Mutating an antibody Fv against a Roseibium DUF6455 protein

The target is a DUF6455 domain-containing protein from Roseibium.

Target sequence: MGWIDRMNERAALMGRMLETIDAMDPEQQGHSLARGLRTASGNCMNCKNAEACARWLDEHPEGTGMAPEICLNRTLFASWKKN

Starting Fv, numbered sequentially along each chain: VH: QVQLQESGPGLVAPSQSLSITCTVSGFLVSHFRVNWVRQPPGKGLEWLGMIGILGKTYYNSALKSRLSISKDNSKSQVFLKMNSLHTDDTARYYCARSNYGIMEYWGQGTTVTVSS VL: DIVLTQSPASLSASVGETVTITCRASGNVDELLAWYQQKQGKSPQLLVYYADDLGDGVPSRFSGSGSGTQYSLKINSLQPDDFGSYYCQHGLIPPTFGGGTKLEIK

Folding the sequences together gives this model.
């Protein structure tokens, strides 16, 4: 898989994750949203669990409250959601 | 490669409805959001709405009562419908794939003229 | 909804000049701001995203900057191919566009 194909795959997985856990409108306090998105994208590019991530997303077509424990962005995405 | 292409009616009478199809390739509409944007002749860009990865729709608040966006994942198509057309709806209509609100890829657009 | 105010609305410049276009938001957009170039008769093309990241294949003479409610696009050493319209756009929901800046050859 080439670098461009990997970038497209990881962008798709990250977007699917954000929508599945309903983190589309993150609350920002003490940091920029763009910085958070850059961090999350970097974590997805370096993630070794892309196949497991895709399977988990396929198993949650109606959404759920929280990213799986294998997601490097689990804590970051949780911080974007309101209580 | 990522591509989007709009197909619309060209000329439509006032009070009728507009239907435009965005056909995509190089990505799955189940994996990315698709936006609709229009541009009247000689004027700026106006966001109309978008359909999310799981099918949730969002609309421009001023136009919401007249707009409907849907998609067919198996056909790689996204649909825009606008009711109760007015001559002010004359514009070039675009579909665009976005990533977190940033519209990376745009179609060529299709011109719709609303004229009696 | 956040309103983006671009200035100037139009600008005349010569090849080789440096120009700056500004975009002011009515509320904080947290650097989730993009710039697009639109040549006459063509679709918009992404130049800058996240306020200061260049899109793929965009020449380094383009640069974006800003934070909070104030953003700018700078074009160094204008080339003939740079004339056209420029739009800012914020990516919060609902996204909105600035009114545009028309850059014309002097």
């Amino acid at each position: 898989m080439g670098w461009i194909d990997r970038m497209n795959e990881r962008a798709a997985l990250m977007g699917r994750m954000l929508e599945t856990i309903d983190a589309m409108d993150p609350e920002q306090q003490g940091h920029s949203l763009a910085r958070g998105l850059r961090t999350a994208s970097g974590n997805c590019m370096n993630c070794k669990n892309a196949e497991a991530c895709a399977r988990w997303l396929d198993e949650h077509p109606e959404g759920t409250g929280m990213a799986p424990e294998i997601c490097l962005n689990r804590t970051l995405f949780a911080s974007w959601k309101k209580n | 490669q990522v591509q989007l292409q709009e197909s619309g009616p060209g000329l439509v009478a006032p009070s009728q409805s507009l239907s435009i199809t965005c056909t995509v390739s190089g990505f799955l509409v189940s994996h990315f959001r698709v936006n609709w944007v229009r541009q009247p002749p000689g004027k700026g860009l106006e966001w109309l709405g978008m359909i999310g990865i799981l099918g949730k729709t969002y609309y421009n608040s001023a136009l919401k009562s007249r707009l409907s966006i849907s998609k067919d994942n198996s056909k790689s198509q996204v649909f825009l419908k606008m009711n109760s057309l007015h001559t002010d709806d004359t514009a070039r209509y675009y579909c665009a794939r976005s990533n977190y609100g940033i519209m990376e890829y745009w179609g060529q657009g299709t011109t719709v003229t609303v004229s009696s | 909804d956040i309103v983006l105010t671009q200035s100037p609305a139009s600008l005349s410049a010569s090849v080789g000049e440096t120009v700056t276009i500004t975009c002011r938001a009515s509320g904080n957009v947290d650097e989730l701001l993009a710039w697009y170039q639109q040549k006459q008769g063509k679709s918009p093309q992404l130049l800058v995203y996240y306020a200061d990241d260049l899109g793929d294949g965009v020449p380094s003479r383009f640069s974006g900057s800003g934070s909070g409610t104030q953003y700018s696009l700078k074009i160094n050493s204008l080339q003939p191919d740079d004339f056209g319209s420029y739009y800012c756009q914020h990516g919060l929901i609902p996204p909105t566009f600035g009114g545009g800046t028309k850059l014309e050859i002097k």

All structures, and all effects of mutations on binding, are computed rather than measured.

1. The first trial combines heavy-chain I53R with light-chain D52Y. In the starting design, the isoleucine lies against target G15, R16 and E19, and the aspartate forms a salt bridge with target R38. Predicted affinity decreases, so the starting design remains the parent. The arginine adds a salt bridge to target E19, but the tyrosine replaces the one to R38 with a hydrogen bond and packing, and light-chain contacts with target Q28, S32 and L33 disappear. These losses may outweigh the gains, though neither mutation can be blamed alone.

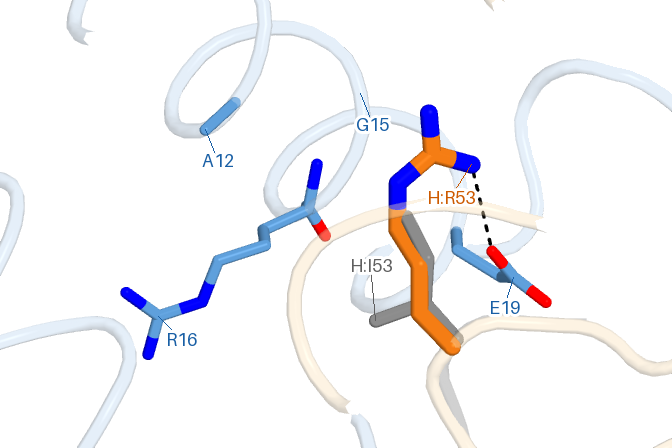
Heavy-chain I53R near target G15, R16 and E19, with the old side chain gray, the new one orange and target residues blue. The close-ups each come from a single predicted structure, whose polar contacts are dashed; a bond that most other predictions lack is treated as absent in the text.

2. Heavy-chain Y100L replaces a CDR-H3 tyrosine that hydrogen-bonds to the backbone of target A11 and G15 and touches target M14, G15, L18 and L37. The mutant is a better predicted binder and becomes the parent. Leucine keeps only the packing against M14 and G15, while heavy-chain N99 takes over the bond to target A11. A smaller side chain may let the loop settle more comfortably against this helix.

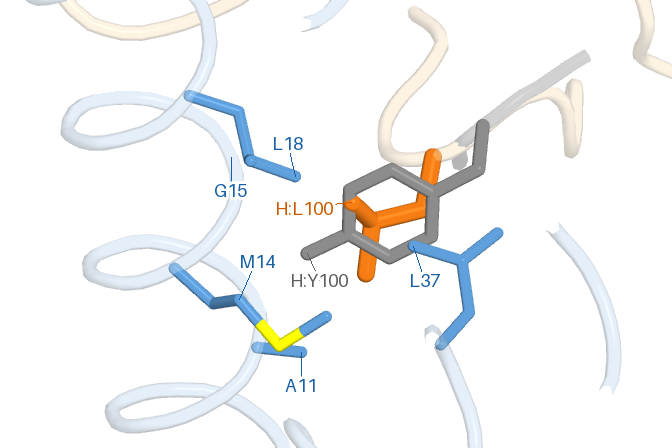
Heavy-chain Y100L with target A11, M14, G15, L18 and L37.

3. Heavy-chain L100I is paired with light-chain I93F. The leucine rests on target M14 and G15, and the CDR-L3 isoleucine grazes target M24 and P26. The pair is inferior by the score and is dropped. Heavy-chain I100 trades target M14 for L18, M24 and L37, the phenylalanine meets target P26, and light-chain Y50 loses its packing against target R38. Broader hydrophobic contact brings no benefit here, and the two mutations' effects cannot be separated.

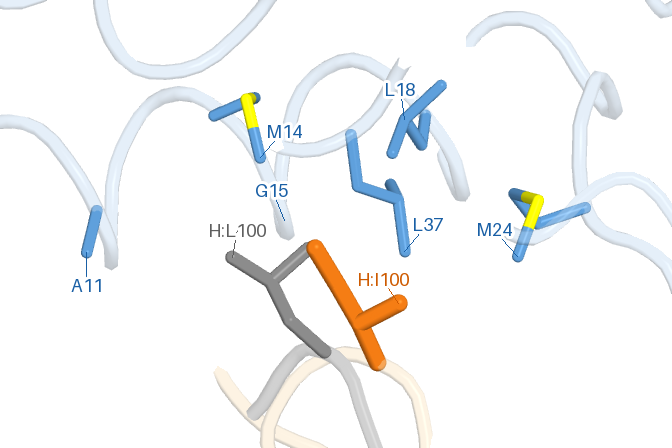
Heavy-chain L100I with target M14, G15, L18, M24 and L37.

4. Heavy-chain R33Y changes a CDR-H1 arginine that lies against target E19 and forms a salt bridge with it. Predicted affinity is much lower, and the parent stays. Tyrosine offers E19 only a hydrogen bond. The lost charge pair is one possible cause, but a rigid, bulky ring may simply fit this spot badly.

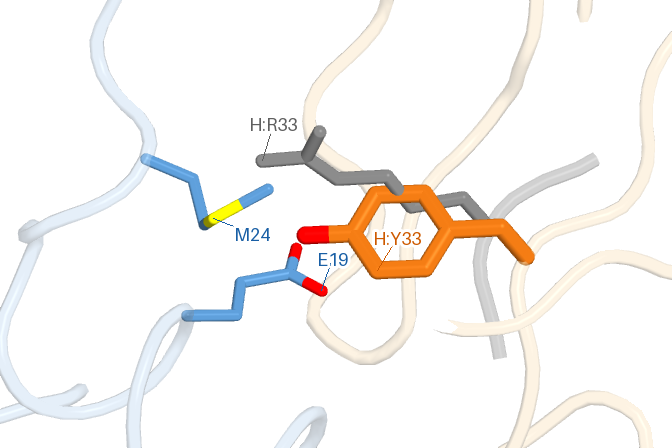
Heavy-chain R33Y with target E19 and M24.

5. This trial combines heavy-chain Y58R/L100R with light-chain L32Q. The tyrosine has no stable target contact, heavy-chain L100 touches target M14 and G15, and light-chain L32 brushes target A34 and L37. The result is a far poorer predicted binder and is discarded. No reliable bound structure emerges, so contacts cannot explain it. Placing charged or polar groups against nonpolar surface is a plausible cost, but no single mutation is isolated.

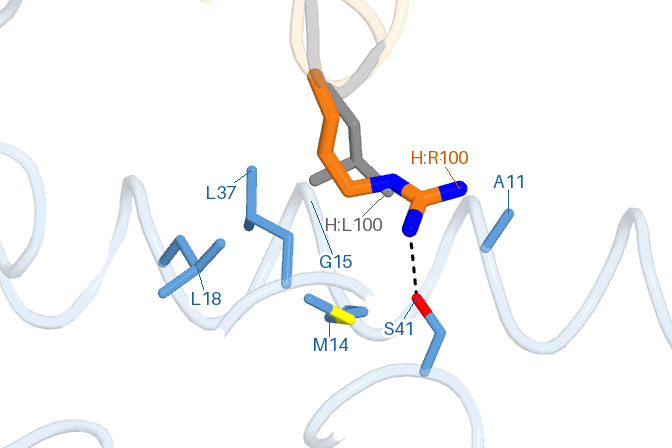
Heavy-chain L100R with target M14, G15, L18 and L37.

6. Heavy-chain L100F puts a ring in place of the leucine that meets target M14 and G15. Predicted affinity is lower, so leucine is retained. Phenylalanine also reaches target L18 and L37, as the original tyrosine does, but the bond from heavy-chain N99 to target A11 is lost. Both aromatic variants lack this bond and trail leucine, suggesting that a ring holds the loop in a less favorable position.

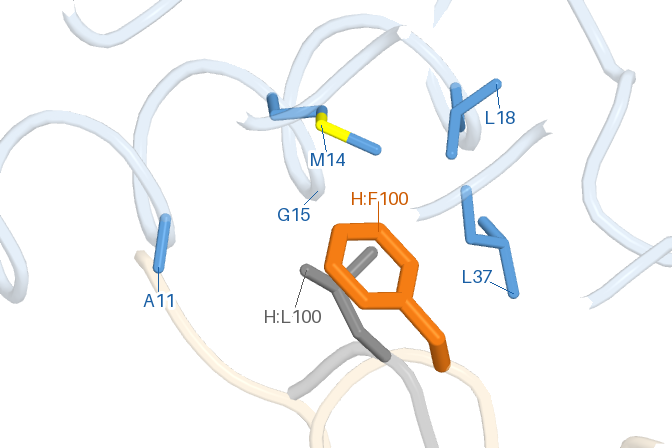
Heavy-chain L100F with target A11, M14, G15, L18 and L37.

7. Light-chain D30I alters a CDR-L1 aspartate in marginal contact with target S32, L33 and A34. Predicted affinity decreases, and the mutation is set aside. Isoleucine settles against L33 and A34, but packing is lost between heavy-chain L100 and target M14, and between light-chain Y50 and target R38. The local gain may come at the price of a shifted fit elsewhere.

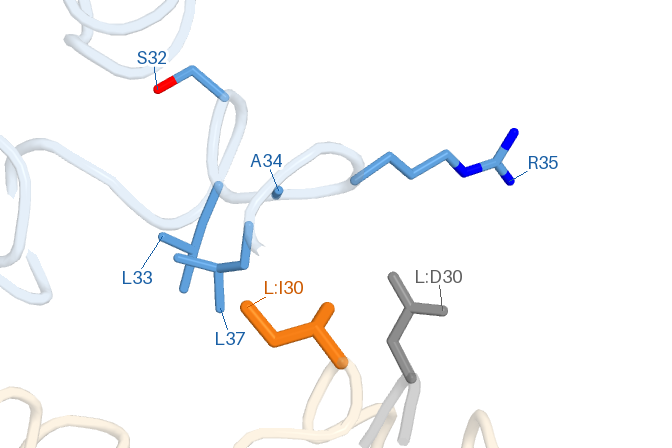
Light-chain D30I with target S32, L33 and A34.

8. Light-chain L32M/Y50R changes a leucine that only just reaches target A34 and L37, and a CDR-L2 tyrosine that contacts target R38 through packing and a backbone hydrogen bond. Predicted affinity increases, and both mutations enter the parent. Methionine now rests against A34 and L37, while arginine keeps the tyrosine's contacts but brings a positive charge near R38. The longer, flexible methionine seems the likelier source of the gain, although this trial alone cannot show it.

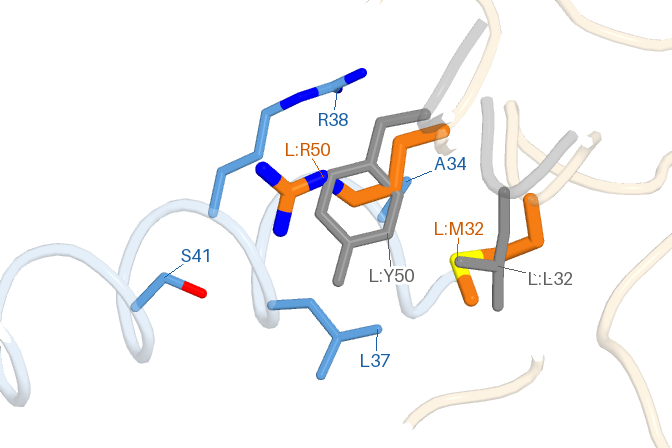
Light-chain L32M/Y50R with target A34, L37 and R38.

9. Light-chain R50Y restores tyrosine in place of the arginine lying against target R38. Predicted affinity is essentially unchanged, and the parent keeps arginine. Tyrosine preserves the backbone hydrogen bond and touches target A34, L37 and R38. Since either residue serves about equally, the gain in trial 8 can be traced to light-chain L32M.

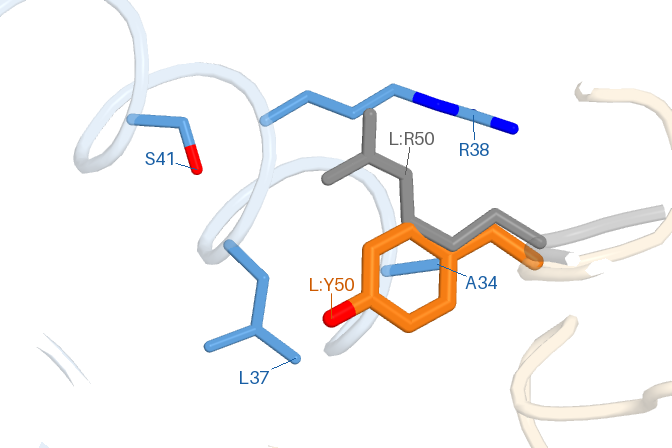
Light-chain R50Y with target A34, L37 and R38.

10. Light-chain L92Y enlarges a CDR-L3 residue that skims target Q29. The variant is comparable by the score and is not adopted. Tyrosine reaches target Q28 and L33, and heavy-chain L100 gains target M24, while heavy-chain R33 loses its packing against target E19. These changes may cancel, or each may be worth little.

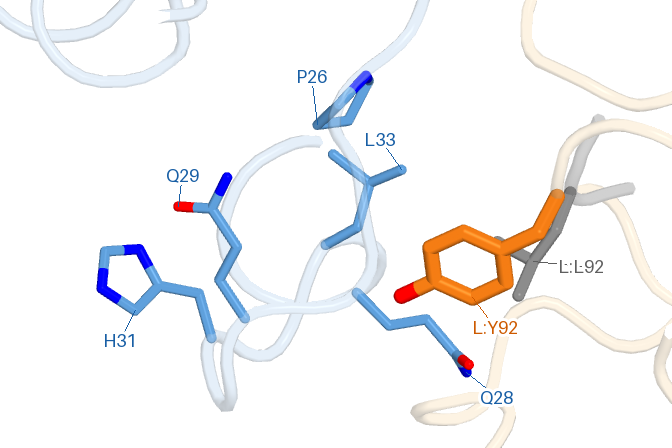
Light-chain L92Y with target Q28, Q29 and L33.

11. Light-chain L92G removes the same leucine side chain from beside target Q29. Predicted affinity holds steady, and the parent stands. Contact with Q29 stays faint, and light-chain D30 gains a hydrogen bond to the backbone of target S32. With glycine, leucine and tyrosine performing alike, this position appears to contribute little.

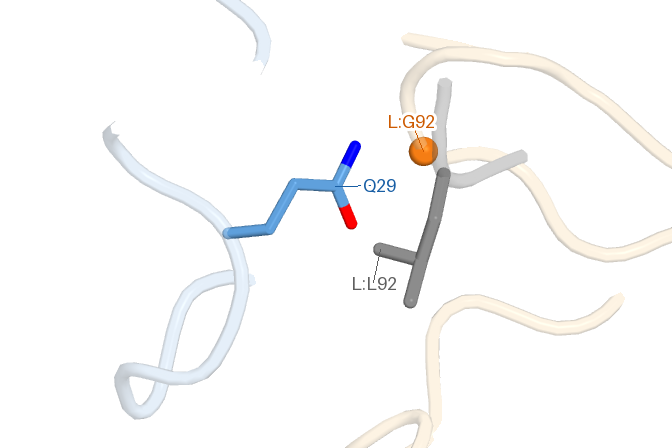
Light-chain L92G with target Q29.

12. Heavy-chain V29L and light-chain G91L enlarge two residues that make no persistent contact with the target. The variant is an equivalent predicted binder and does not replace the parent. Neither leucine engages the target, which probably explains the lack of effect.

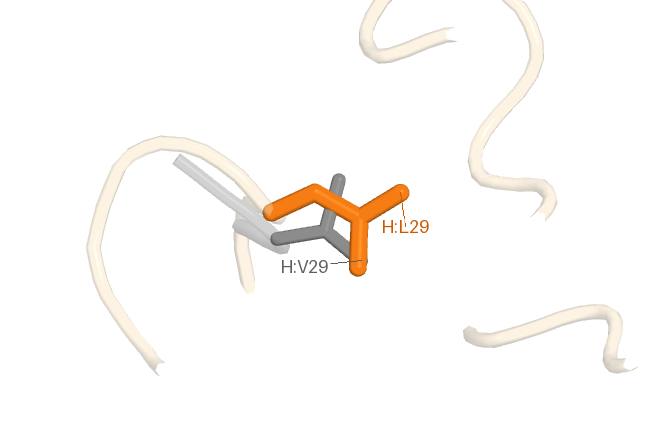
Heavy-chain V29L, with no target residue near enough to be drawn.

13. Heavy-chain Y58W exchanges a CDR-H2 tyrosine without lasting target contact for a larger aromatic residue. Predicted affinity is about the same, so tyrosine stays. Tryptophan only grazes target E19, presumably burying too little surface to matter.

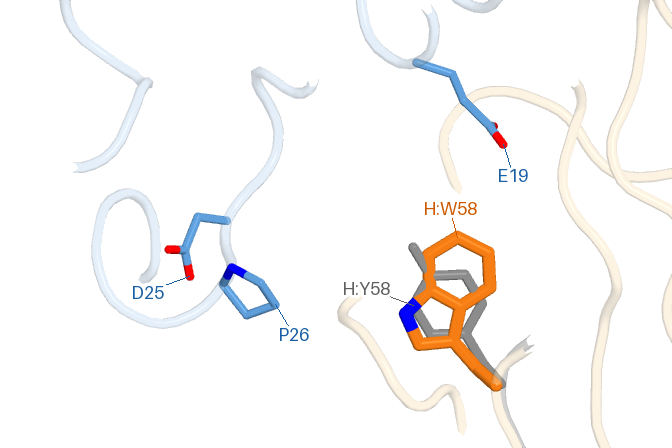
Heavy-chain Y58W with target E19, D25 and P26.

14. Light-chain R50Y/G91L changes the arginine beside target R38 and the glycine that has no regular target partner. The variant is level with the parent by the score and is not carried forward. Tyrosine again touches target A34, L37 and R38, and the new leucine stays unengaged. Heavy-chain L100 trades target M14 for L18, and heavy-chain R33 loses packing against target E19, apparently at no net cost.

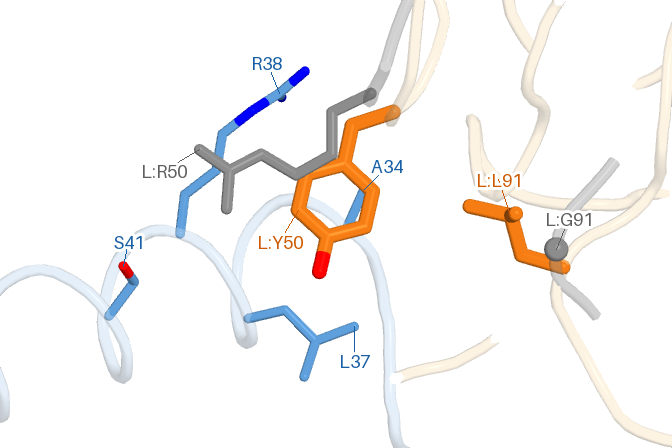
Light-chain R50Y/G91L with target A34, L37 and R38.

15. Heavy-chain F32R replaces a CDR-H1 phenylalanine that sits against target A12. The mutant is a poorer predicted binder, and phenylalanine is kept. Arginine still touches A12, so the contacts alone do not explain the decline. An alanine methyl group probably suits a nonpolar ring better than a charged group that is costly to shield from water.

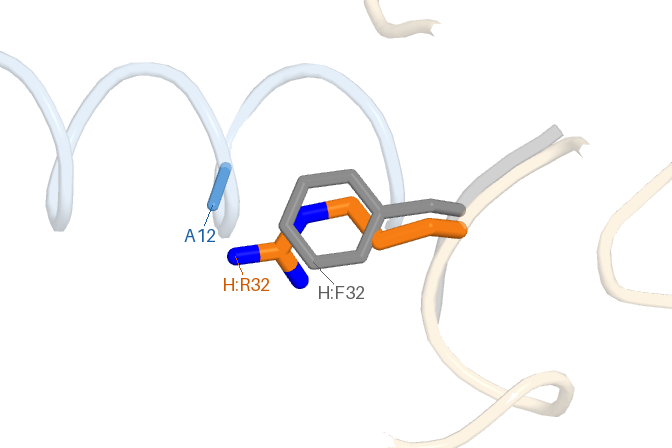
Heavy-chain F32R with target A12.

16. Heavy-chain G52N adds a side chain to a CDR-H2 position in slight contact with target E19. Predicted affinity scarcely moves, leaving the parent in place. Asparagine leans on E19, heavy-chain L54 and Y58 reach target G63 and D25 respectively, and light-chain D30 hydrogen-bonds to target S32. The added contacts may only repay the cost of taking polar groups out of water.

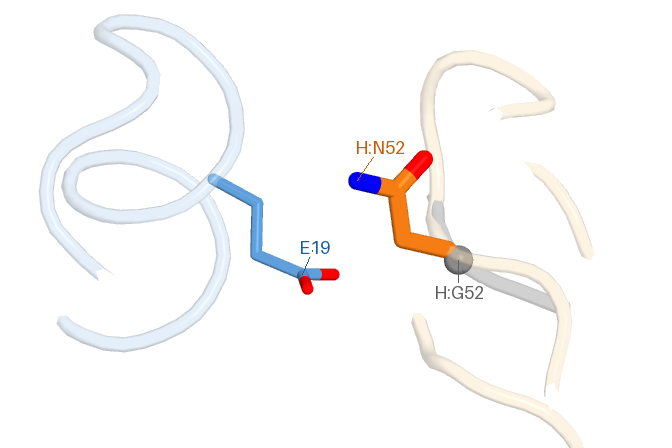
Heavy-chain G52N with target E19.

17. Heavy-chain R33D is combined with light-chain R50Y/G91L. The heavy-chain arginine forms a salt bridge with target E19, the light-chain arginine adjoins target R38, and the glycine makes no stable contact. Predicted affinity is higher, and all three mutations pass into the parent. Because the light-chain pair is neutral in trial 14, R33D makes the difference, at least in this background. Yet the aspartate gives up the salt bridge and places a negative charge near E19, so its own contacts do not explain the gain. Light-chain Y50 keeps the backbone bond to R38, and heavy-chain L100 moves from target M14 to L18 and M24. A short residue at heavy-chain position 33 may leave room for a better fit, which would also agree with the poor showing of tyrosine there.

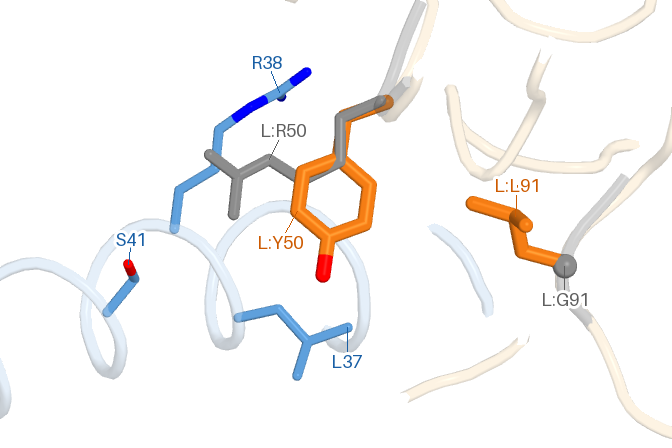
Light-chain R50Y/G91L with target L37, R38 and S41.

18. Heavy-chain I53A shortens a CDR-H2 isoleucine that lies across target R16 and E19 and makes a backbone hydrogen bond to E19. Predicted affinity decreases sharply, and isoleucine is retained. Alanine keeps the hydrogen bond but loses the packing, and heavy-chain L100 loses its hold on target G15 and M24. New contacts from heavy-chain L54 to target E19 and a salt bridge from heavy-chain K56 to target D22 do not compensate. Isoleucine probably anchors the heavy chain by covering the nonpolar stems of the two charged target side chains.

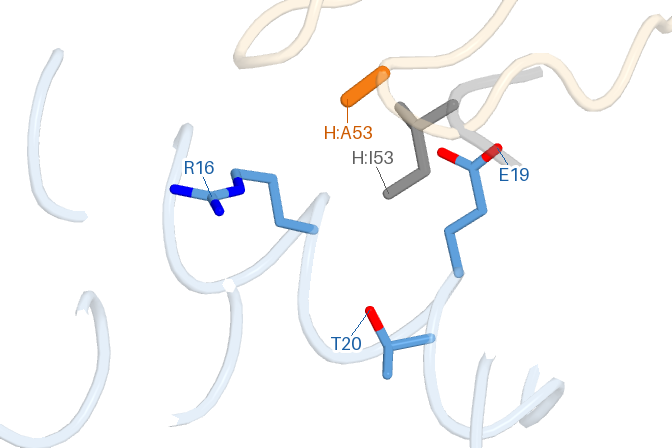
Heavy-chain I53A with target R16, E19 and T20.

The best design comes from trial 17 and is a far better predicted binder than the starting Fv. It carries heavy-chain R33D/Y100L and light-chain L32M/G91L, with light-chain position 50 back to its original tyrosine.

Final sequence: VH: QVQLQESGPGLVAPSQSLSITCTVSGFLVSHFDVNWVRQPPGKGLEWLGMIGILGKTYYNSALKSRLSISKDNSKSQVFLKMNSLHTDDTARYYCARSNLGIMEYWGQGTTVTVSS VL: DIVLTQSPASLSASVGETVTITCRASGNVDEMLAWYQQKQGKSPQLLVYYADDLGDGVPSRFSGSGSGTQYSLKINSLQPDDFGSYYCQHLLIPPTFGGGTKLEIK

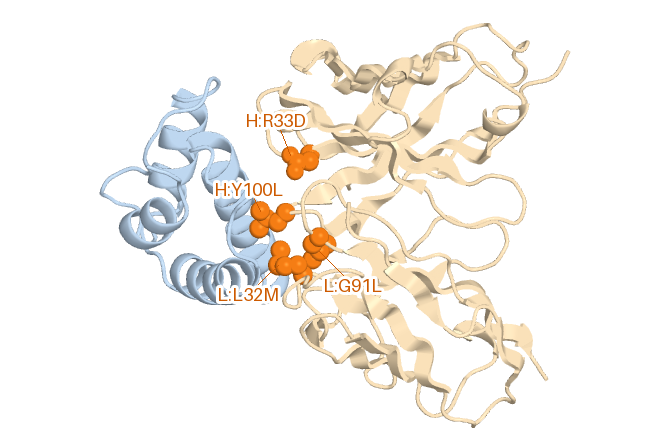
The whole final complex, with the target pale blue, the binder pale orange and side chains that differ from the start as orange spheres.

The predictions favor a binder that fits nonpolar side chains against two helical stretches of the target. Along target A11 to E19, they favor isoleucine at heavy-chain 53 over R16 and E19, phenylalanine at heavy-chain 32 against A12, and leucine at heavy-chain 100 beside G15, with heavy-chain N99 bonding to the A11 backbone. At heavy-chain 33, the short aspartate is preferred despite the nearby charge of target E19. Along target L33 to R38, they favor methionine at light-chain 32 and accept either tyrosine or arginine at light-chain 50. Light-chain 91 and 92 seem indifferent to the substitutions tried.

The changes to avoid, by these predictions, are aromatic rings at heavy-chain 33 or 100, truncation of heavy-chain I53, arginine at heavy-chain 32 and isoleucine at light-chain 30. Extra contacts and salt bridges are unreliable guides to predicted affinity against this target, which appears to depend more on the size and shape of a few central side chains.